# Mutating a nanobody against an RlpA-like protein

The target was the RlpA-like protein double-psi beta-barrel domain-containing protein from Purpureocillium.

Target sequence: MVSFNSITTVAIMALTTLAAPAVENSPSVATRSESGSLTWFNPGLGACGEHNGDGDAIVAISASIFDGQRPCGRNIRVSYKDKSVTVRVVDRCAGCGQNDLDLSPSAFESLTGDKGLGRVQGTWDWA

Starting nanobody, numbered sequentially along the chain: QVQLAESGGGLVQPGGSLRLSCSASGGISSIYFMGWYRQAPGKQRELVASIAIKNPEYTNYADSVKGRFTISRDNVEKRVYLEMNNLKPEDTAVYYCNALTRIDDYWGQGTQVTVSS

The predicted pose of the binder on its target:
């Protein structure tokens, strides 16, 4: 009877996709990760207010994501070929494209074996 | 748009030395890495040396050239050099300058280095 009963409310549709949640706990082949460039930088005092060094497992995320979400402390799983690493967001990368990641030297080297490559293509998802 | 100009290649005897130079022009403020690759006949292009255009400076070398080659840069002019000492016949290749921004790759035209008796 209440035809505008929010049934059609997109909110209900949004709820159905988001509300059933724990089911997303590890699609081993979730290939819908974000794709982007992986680079590295020398950390220091970051936009999240934390001081970090080259050996920390951390990342600077693009300014467009950082400024919209401020995801300080959130983890990202980064993949390159058959390797992956988990890093924590601590900083903002102003020179990055939207889905590019600027990694600590140790994280970049663990993925690529060679910091001298400078930039490679990889995938990532929120962990 | 970055443009790269290489110079310094040539013919040299084994044990000799050459110095390659590469200058970048155009949108050079966005360059964060420069380096040298080489491609010998019948082989894939391989990284020879690279240098981060930022502080602190970082350099990297292929194992086959460590101790013989030195990469360096001039920060003011966005120029890099490859000093090649104790050259060997297996160093014969076309050497390419490379520059990386966060989002794009740029390549020079290549310069031939030939090491032969």
């Amino acid at each position: 009877m209440v035809s505008f009963n929010s049934i059609t409310t997109v909110a209900i549709m949004a709820l159905t996709t988001l509300a059933a949640p724990a089911v997303e706990n590890s699609p081993s082949v979730a290939t819908r990760s974000e794709s982007g460039s992986l680079t590295w930088f020398n950390p220091g005092l970051g936009a999240c207010g934390e001081h970090n060094g080259d050996g920390d497992a951390i990342v600077a995320i693009s300014a467009s994501i950082f400024d919209g979400q401020r995801p300080c402390g959130r983890n990202i799983r980064v993949s390159y070929k058959d390797k992956s690493v988990t890093v924590r967001v601590v900083d903002r990368c102003a020179g990055c494209g939207q889905n590019d990641l600027d990694l600590s030297p140790s994280a970049f080297e663990s993925l690529t074996g060679d910091k001298g490559l400078g930039r490679v293509q990889g995938t990532w998802d929120w962990a | 748009q970055v443009q790269l100009a290489e110079s310094g290649g040539g013919l040299v005897q084994p044990g000799g030395s050459l110095r390659l130079s590469c200058s970048a022009s155009g949108g050079i403020s966005s360059i964060y890495f420069m380096g040298w690759y080489r491609q010998a006949p019948g082989k894939q292009r391989e990284l020879v040396a690279s240098i981060a255009i930022k502080n602190p400076e970082y350099t990297n070398y292929a194992d086959s050239v460590k101790g013989r080659f030195t990469i360096s840069r001039d920060n003011v002019e966005k120029r890099v050099y490859l000093e090649m000492n104790n050259l060997k016949p297996e160093d014969t290749a076309v050497y390419y300058c490379n520059a990386l921004t966060r989002i794009d790759d740029y390549w020079g035209q290549g310069t031939q280095v030939t090491v032969s008796s």

All structures and binding outcomes here were predicted by computation, not measured.

## Y to A at position 32, D to R at position 104

The first variant removed the aromatic ring of Y32 in the binder's CDR1 loop and reversed the charge of D104 in CDR3. Neither residue had known partners, because the starting nanobody could not be placed reliably on the target. With these mutations applied, predicted binding was reduced. The variant's placement was also uncertain, and the starting design remained the baseline.

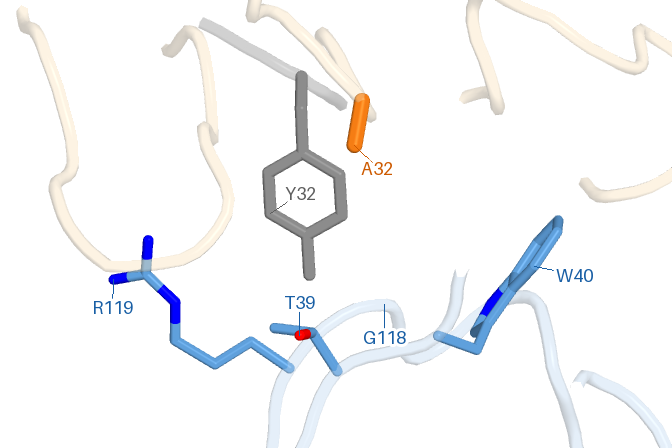
Y to A at position 32, with the old side chain gray, the new one orange and target T39, W40, G118 and R119 blue. Each close-up shows one of several predicted models, with close polar atoms joined by dashes; a bond that most other predictions lack is treated as absent in the text.

## F to L at position 33, I to G at position 103

F33 in CDR1 became a smaller hydrophobic residue, and I103 in CDR3 lost its side chain. Neither had assignable contacts. Carrying both mutations, the nanobody was expected to bind less readily. No dependable complex emerged to explain why.

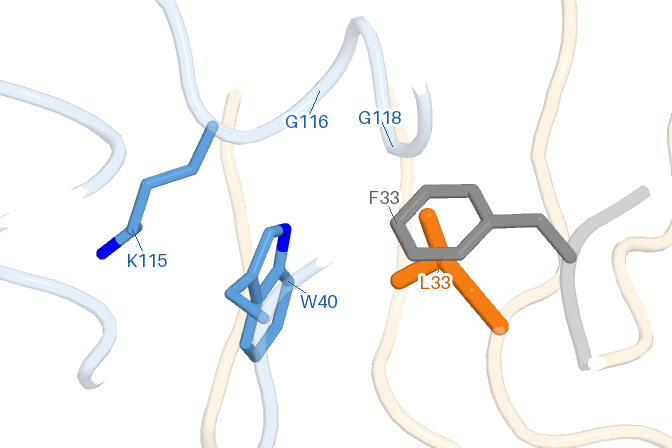
F to L at position 33, with target W40, K115, G116 and G118.

## N to Y at position 55, Y to W at position 58

Larger aromatic side chains replaced N55 and Y58, two CDR2 residues with undetermined partners. Taken together, the mutations appeared to disfavor binding in the model. Aromatic rings can bury considerable surface, but these brought no well-defined interface.

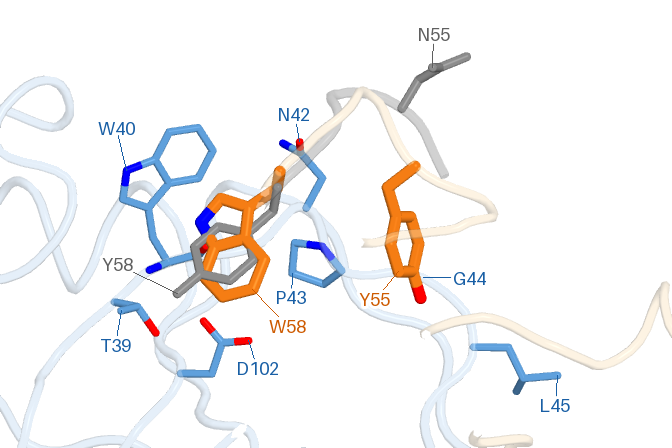
N to Y at position 55 and Y to W at position 58 near target W40, N42 and L45, with the old binder overlaid on the new pose.

## S to R at position 50, D to E at position 104, D to V at position 105

This variant put a positive charge in CDR2, lengthened one CDR3 acid and made its neighbor hydrophobic. The old residues had no established contacts. With all three mutations applied, modelled binding was weaker, and the binder's orientation stayed unresolved.

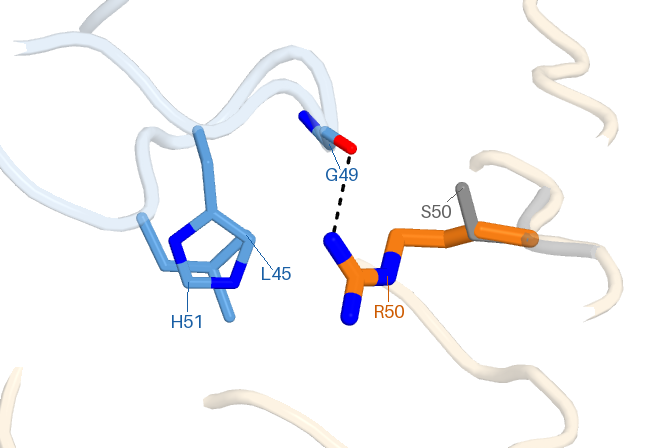
S to R at position 50 near target L45, G49 and H51, with the old binder overlaid on the new pose.

## Y to R at position 58, L to D at position 100, I to T at position 103

Charged or polar residues replaced Y58 in CDR2 and L100 and I103 in CDR3, whose contacts were likewise unknown. The resulting nanobody was predicted to bind less readily. Losing hydrophobic surface may have hurt, although there was no trustworthy pose to support that inference.

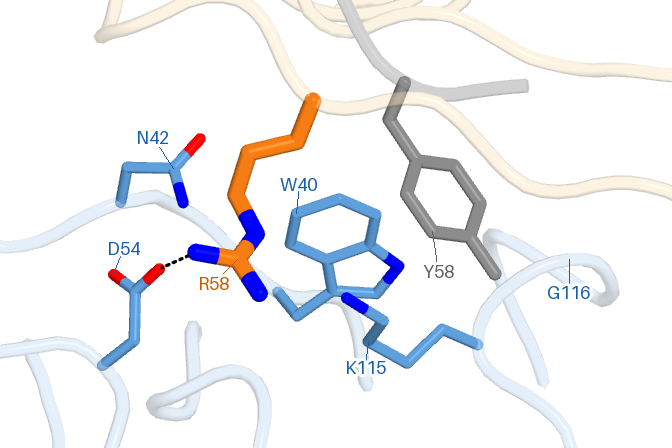
Y to R at position 58, with target W40, N42, K115 and G116.

## K to E at position 54, L to F at position 100

The charge of K54 in CDR2 was reversed, and L100 in CDR3 became aromatic. Neither had identifiable partners beforehand. Taken as a pair, the mutations appeared to favor binding strongly in the prediction.

The nanobody now had a defined pose, in which F100 lay against target R119 and E54 made no consistent contact. A flat ring suits the broad guanidinium group of arginine, so F100 was a plausible cause, though an indirect effect of E54 could not be excluded. This variant became the baseline.

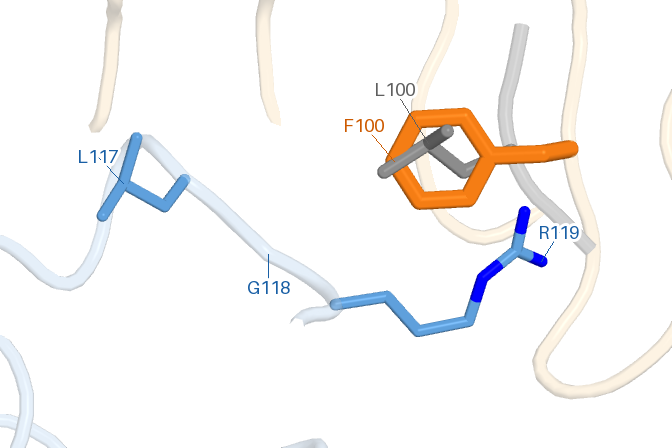
L to F at position 100, with target L117, G118 and R119.

## Y to T at position 32, F to D at position 100, T to Q at position 101

In the new baseline, Y32 rested on target T39 and G118 and hydrogen-bonded to the backbone of W40 and G118. In CDR3, F100 contacted target R119, and T101 bonded to it through its own backbone. With the three replaced, predicted binding fell sharply and the pose became unreliable. Aspartate could in principle pair with arginine, but apparently could not make up for the loss of two rings.

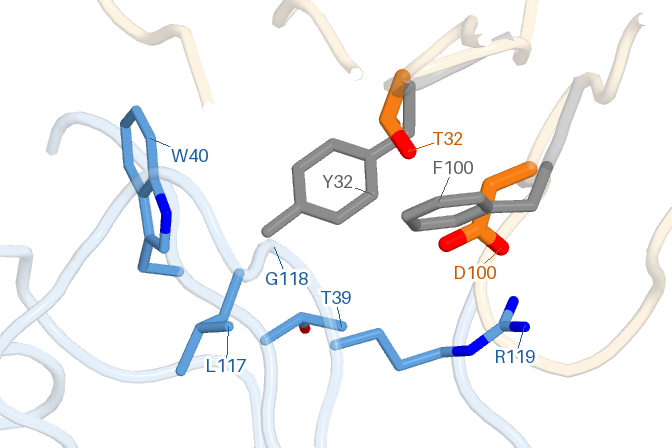
Y to T at position 32 and F to D at position 100, overlaid on the baseline pose beside target T39, W40, G118 and R119.

## T to K at position 101, D to P at position 105

Both original CDR3 residues engaged target R119, T101 through a backbone hydrogen bond and D105 through a salt bridge. The doubly mutated binder was expected to bind far less readily, and no contacts could be assigned. Removing an acid and adding a lysine probably made the loop less hospitable to R119, while proline may have distorted it.

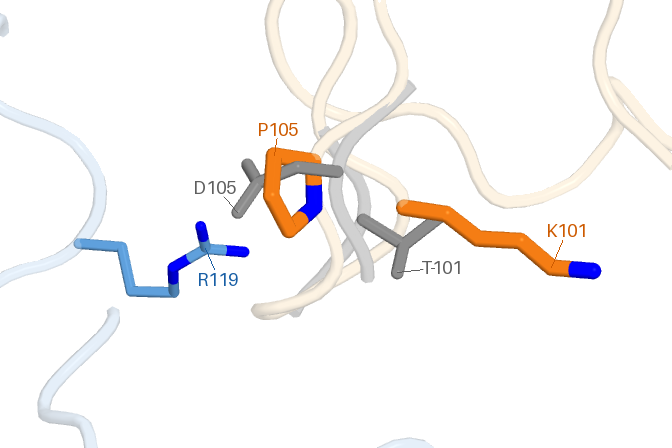
T to K at position 101 and D to P at position 105, overlaid on the baseline pose beside target R119.

## Y to R at position 32, F to Y at position 100

Arginine replaced the tyrosine that contacted target T39, W40 and G118, and the ring against target R119 gained a hydroxyl. Together, these mutations appeared to disfavor modelled binding strongly, leaving the placement uncertain. A positive charge near target R119 might have been repelled, but the hydroxyl could also have contributed.

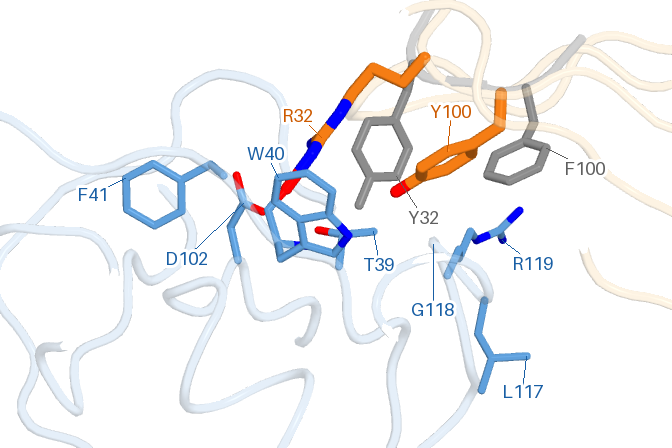
Y to R at position 32 and F to Y at position 100, with target T39, W40, G118 and R119.

## S to K at position 30, I to Y at position 103, D to N at position 105

S30 in CDR1 had no lasting contact, I103 leaned on target C96, and D105 paired with target R119. With the three mutations applied, computed binding was greatly reduced and no pose was convincing. Asparagine resembles aspartate in shape but cannot form a salt bridge, and tyrosine may have been too bulky beside C96.

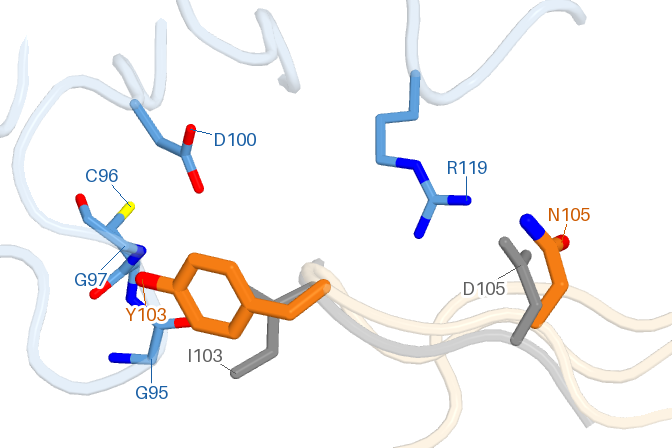
I to Y at position 103 and D to N at position 105, overlaid on the baseline pose beside target G95, C96, G97 and R119.

## Y to F at position 32, F to L at position 100, I to W at position 103

Y32 lost the hydroxyl available for bonding to the target backbone. F100, against target R119, reverted to leucine, and I103, against target C96, grew much larger. This nanobody was predicted to bind far less readily and could not be positioned with confidence. Lost hydrogen bonds, poorer packing and crowding were all possible causes.

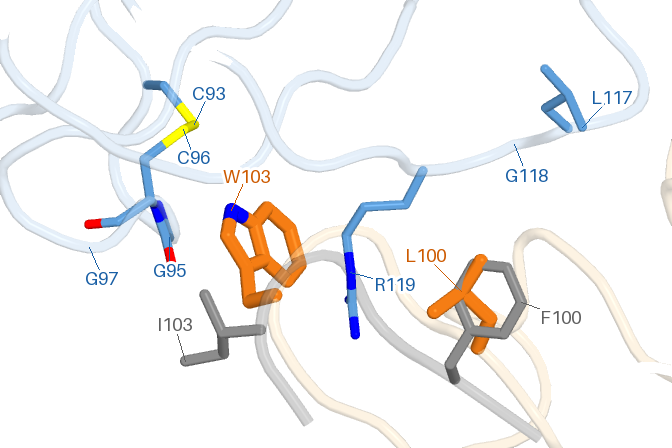
F to L at position 100 and I to W at position 103, with target G95, C96, G118 and R119.

## F to Y at position 100, R to F at position 102

F100 contacted target R119. The binder's R102, also in CDR3, packed against target T39 and D102, formed a salt bridge with the latter and hydrogen-bonded to the W40 backbone. In combination, the mutations appeared strongly unfavorable to predicted binding, and no reliable interface remained. A phenylalanine side chain can supply neither polar interaction, which offered a likely reason, although Y100 was never tested alone.

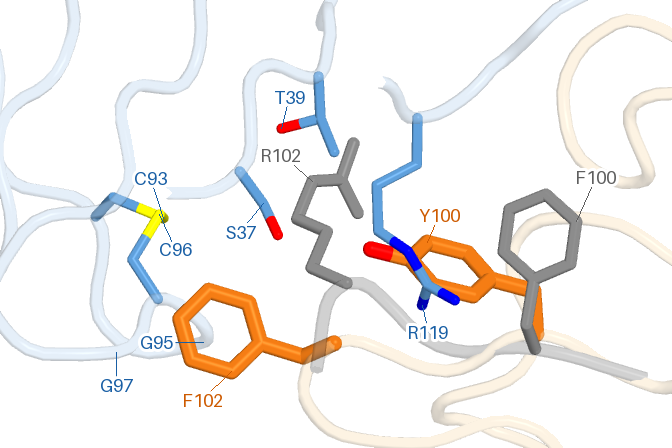
F to Y at position 100 and R to F at position 102, overlaid on the baseline pose beside target S37, T39, C96 and R119.

## S to R at position 50, I to L at position 103

S50 in CDR2 only grazed target G116, while I103 sat against target C96. With both mutations applied, expected binding dropped steeply and the pose was again indeterminate. There may have been too little room for arginine, though even the change in branching from isoleucine to leucine could have mattered.

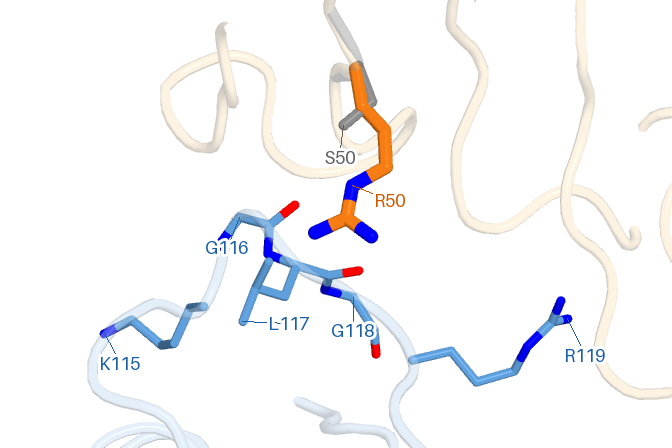
S to R at position 50, overlaid on the baseline pose beside target K115, G116, L117 and G118.

## A to L at position 52, I to G at position 103

A52 in CDR2, which had no regular target partner, was enlarged, and I103 gave up the side chain that touched target C96. So altered, the nanobody was predicted to bind far more readily.

L52 reached target W40 and G118, and G103 formed a backbone-to-backbone hydrogen bond with target G95. Other binder residues shifted: F33 moved from target G116 and G118 to R119, Y58 gained contact with G116, and framework residue N60 moved from G116 to L117. Leucine probably filled a gap, while glycine may have let CDR3 approach more closely. Their contributions were not separated, and both entered the baseline.

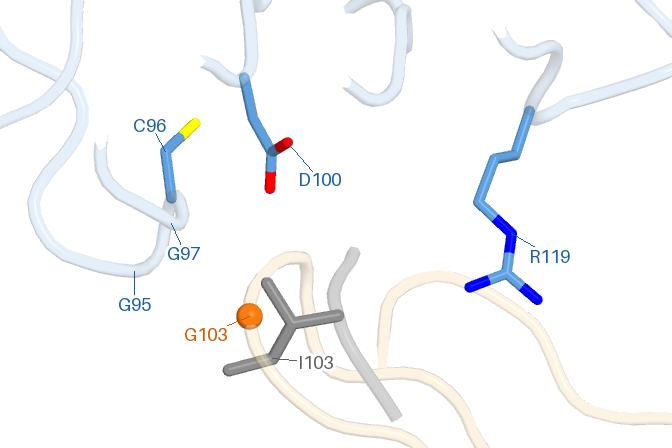
I to G at position 103, with target G95, C96, G97 and D100.

## F to L at position 33, R to K at position 102, D to R at position 104

F33 now lay against target R119. R102 retained its packing and salt bridge with target D102 and its bond to the W40 backbone, while D104 had no stable contact. Taken as a set, the mutations appeared to favor binding in the model.

K102 preserved the arginine's interactions, adding contact with target T39 and a backbone-to-backbone hydrogen bond with C96, although G103 lost its bond to target G95. L33 only brushed target G118 and R119, and R104 found no consistent partner. Lysine may have fitted better while keeping the charge, but its effect was not isolated. L33, G103 and R104 had all appeared in unfavorable variants of the starting design, suggesting that context mattered. This variant became the baseline.

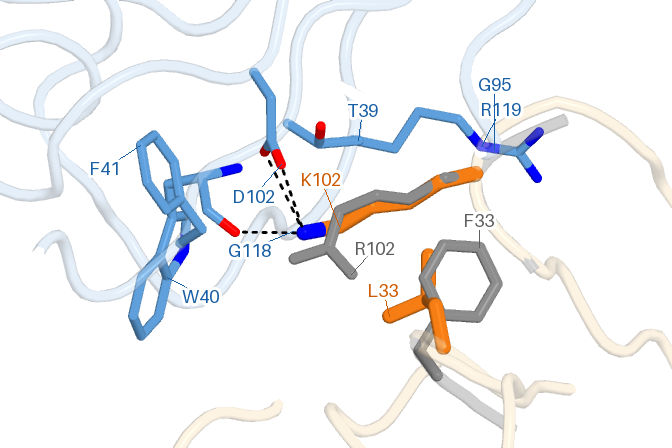
F to L at position 33 and R to K at position 102, with target T39, W40, D102, G118 and R119.

## Y to N at position 32, K to N at position 102

Y32 and K102 both contacted target T39 and the W40 backbone. Y32 also held target G118, and K102 held target C96 and D102. With asparagine at both positions, predicted binding was greatly reduced and no credible pose remained. The short, neutral side chains probably lacked the reach and charge needed to sustain this network, and the baseline was kept.

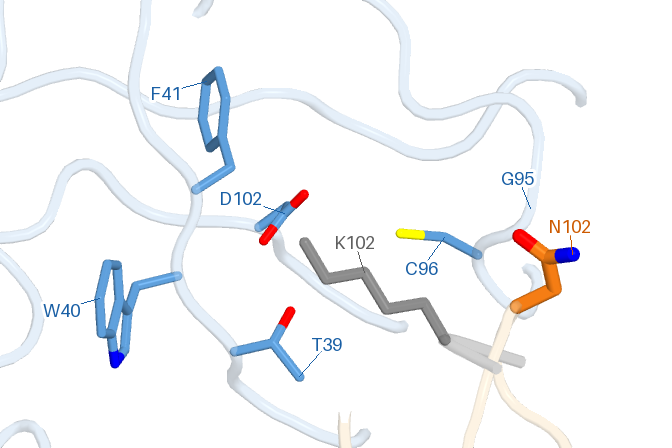
K to N at position 102, overlaid on the baseline pose beside target T39, W40, C96 and D102.

## The resulting design and the target's preferences

The best design carried L33, L52, E54, F100, K102, G103 and R104. Its interface was modelled with confidence, and its predicted binding far exceeded that of the starting nanobody.

Final sequence: QVQLAESGGGLVQPGGSLRLSCSASGGISSIYLMGWYRQAPGKQRELVASILIENPEYTNYADSVKGRFTISRDNVEKRVYLEMNNLKPEDTAVYYCNAFTKGRDYWGQGTQVTVSS

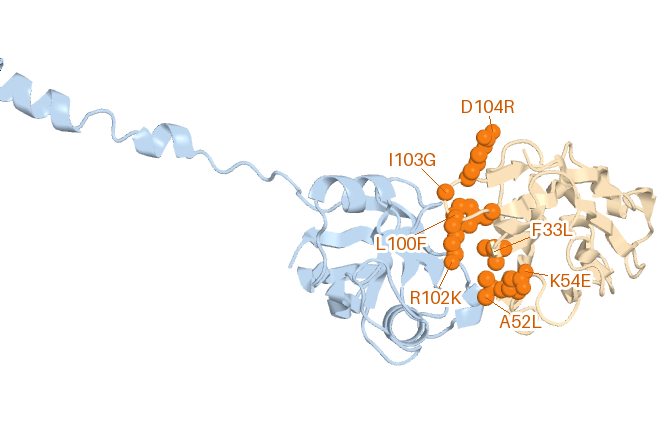
The whole final complex, with the target pale blue, the binder pale orange and the side chains that differ from the start as orange spheres.

The predictions favored tyrosine at binder position 32, combining ring packing with hydrogen bonds to the backbone of target W40 and G118. They also favored a positive residue at position 102, lysine in the best design, opposite target D102. Target R119 was best served by phenylalanine at position 100 and aspartate at 105. Around target W40, the preferred binder offered hydrophobic L52, polar N55 and aromatic Y58. Y58 also contacted target K115 and G116, hydrogen-bonding to K115, while N60 rested on target L117.

Glycine suited position 103 in the company of L52. The predictions disfavored variants that replaced Y32 or F100, removed the charge at 102 or 105, placed arginine at 50 or put a large aromatic residue at 103. Because every variant combined mutations, these preferences were inferences from groups of changes and their modelled contacts.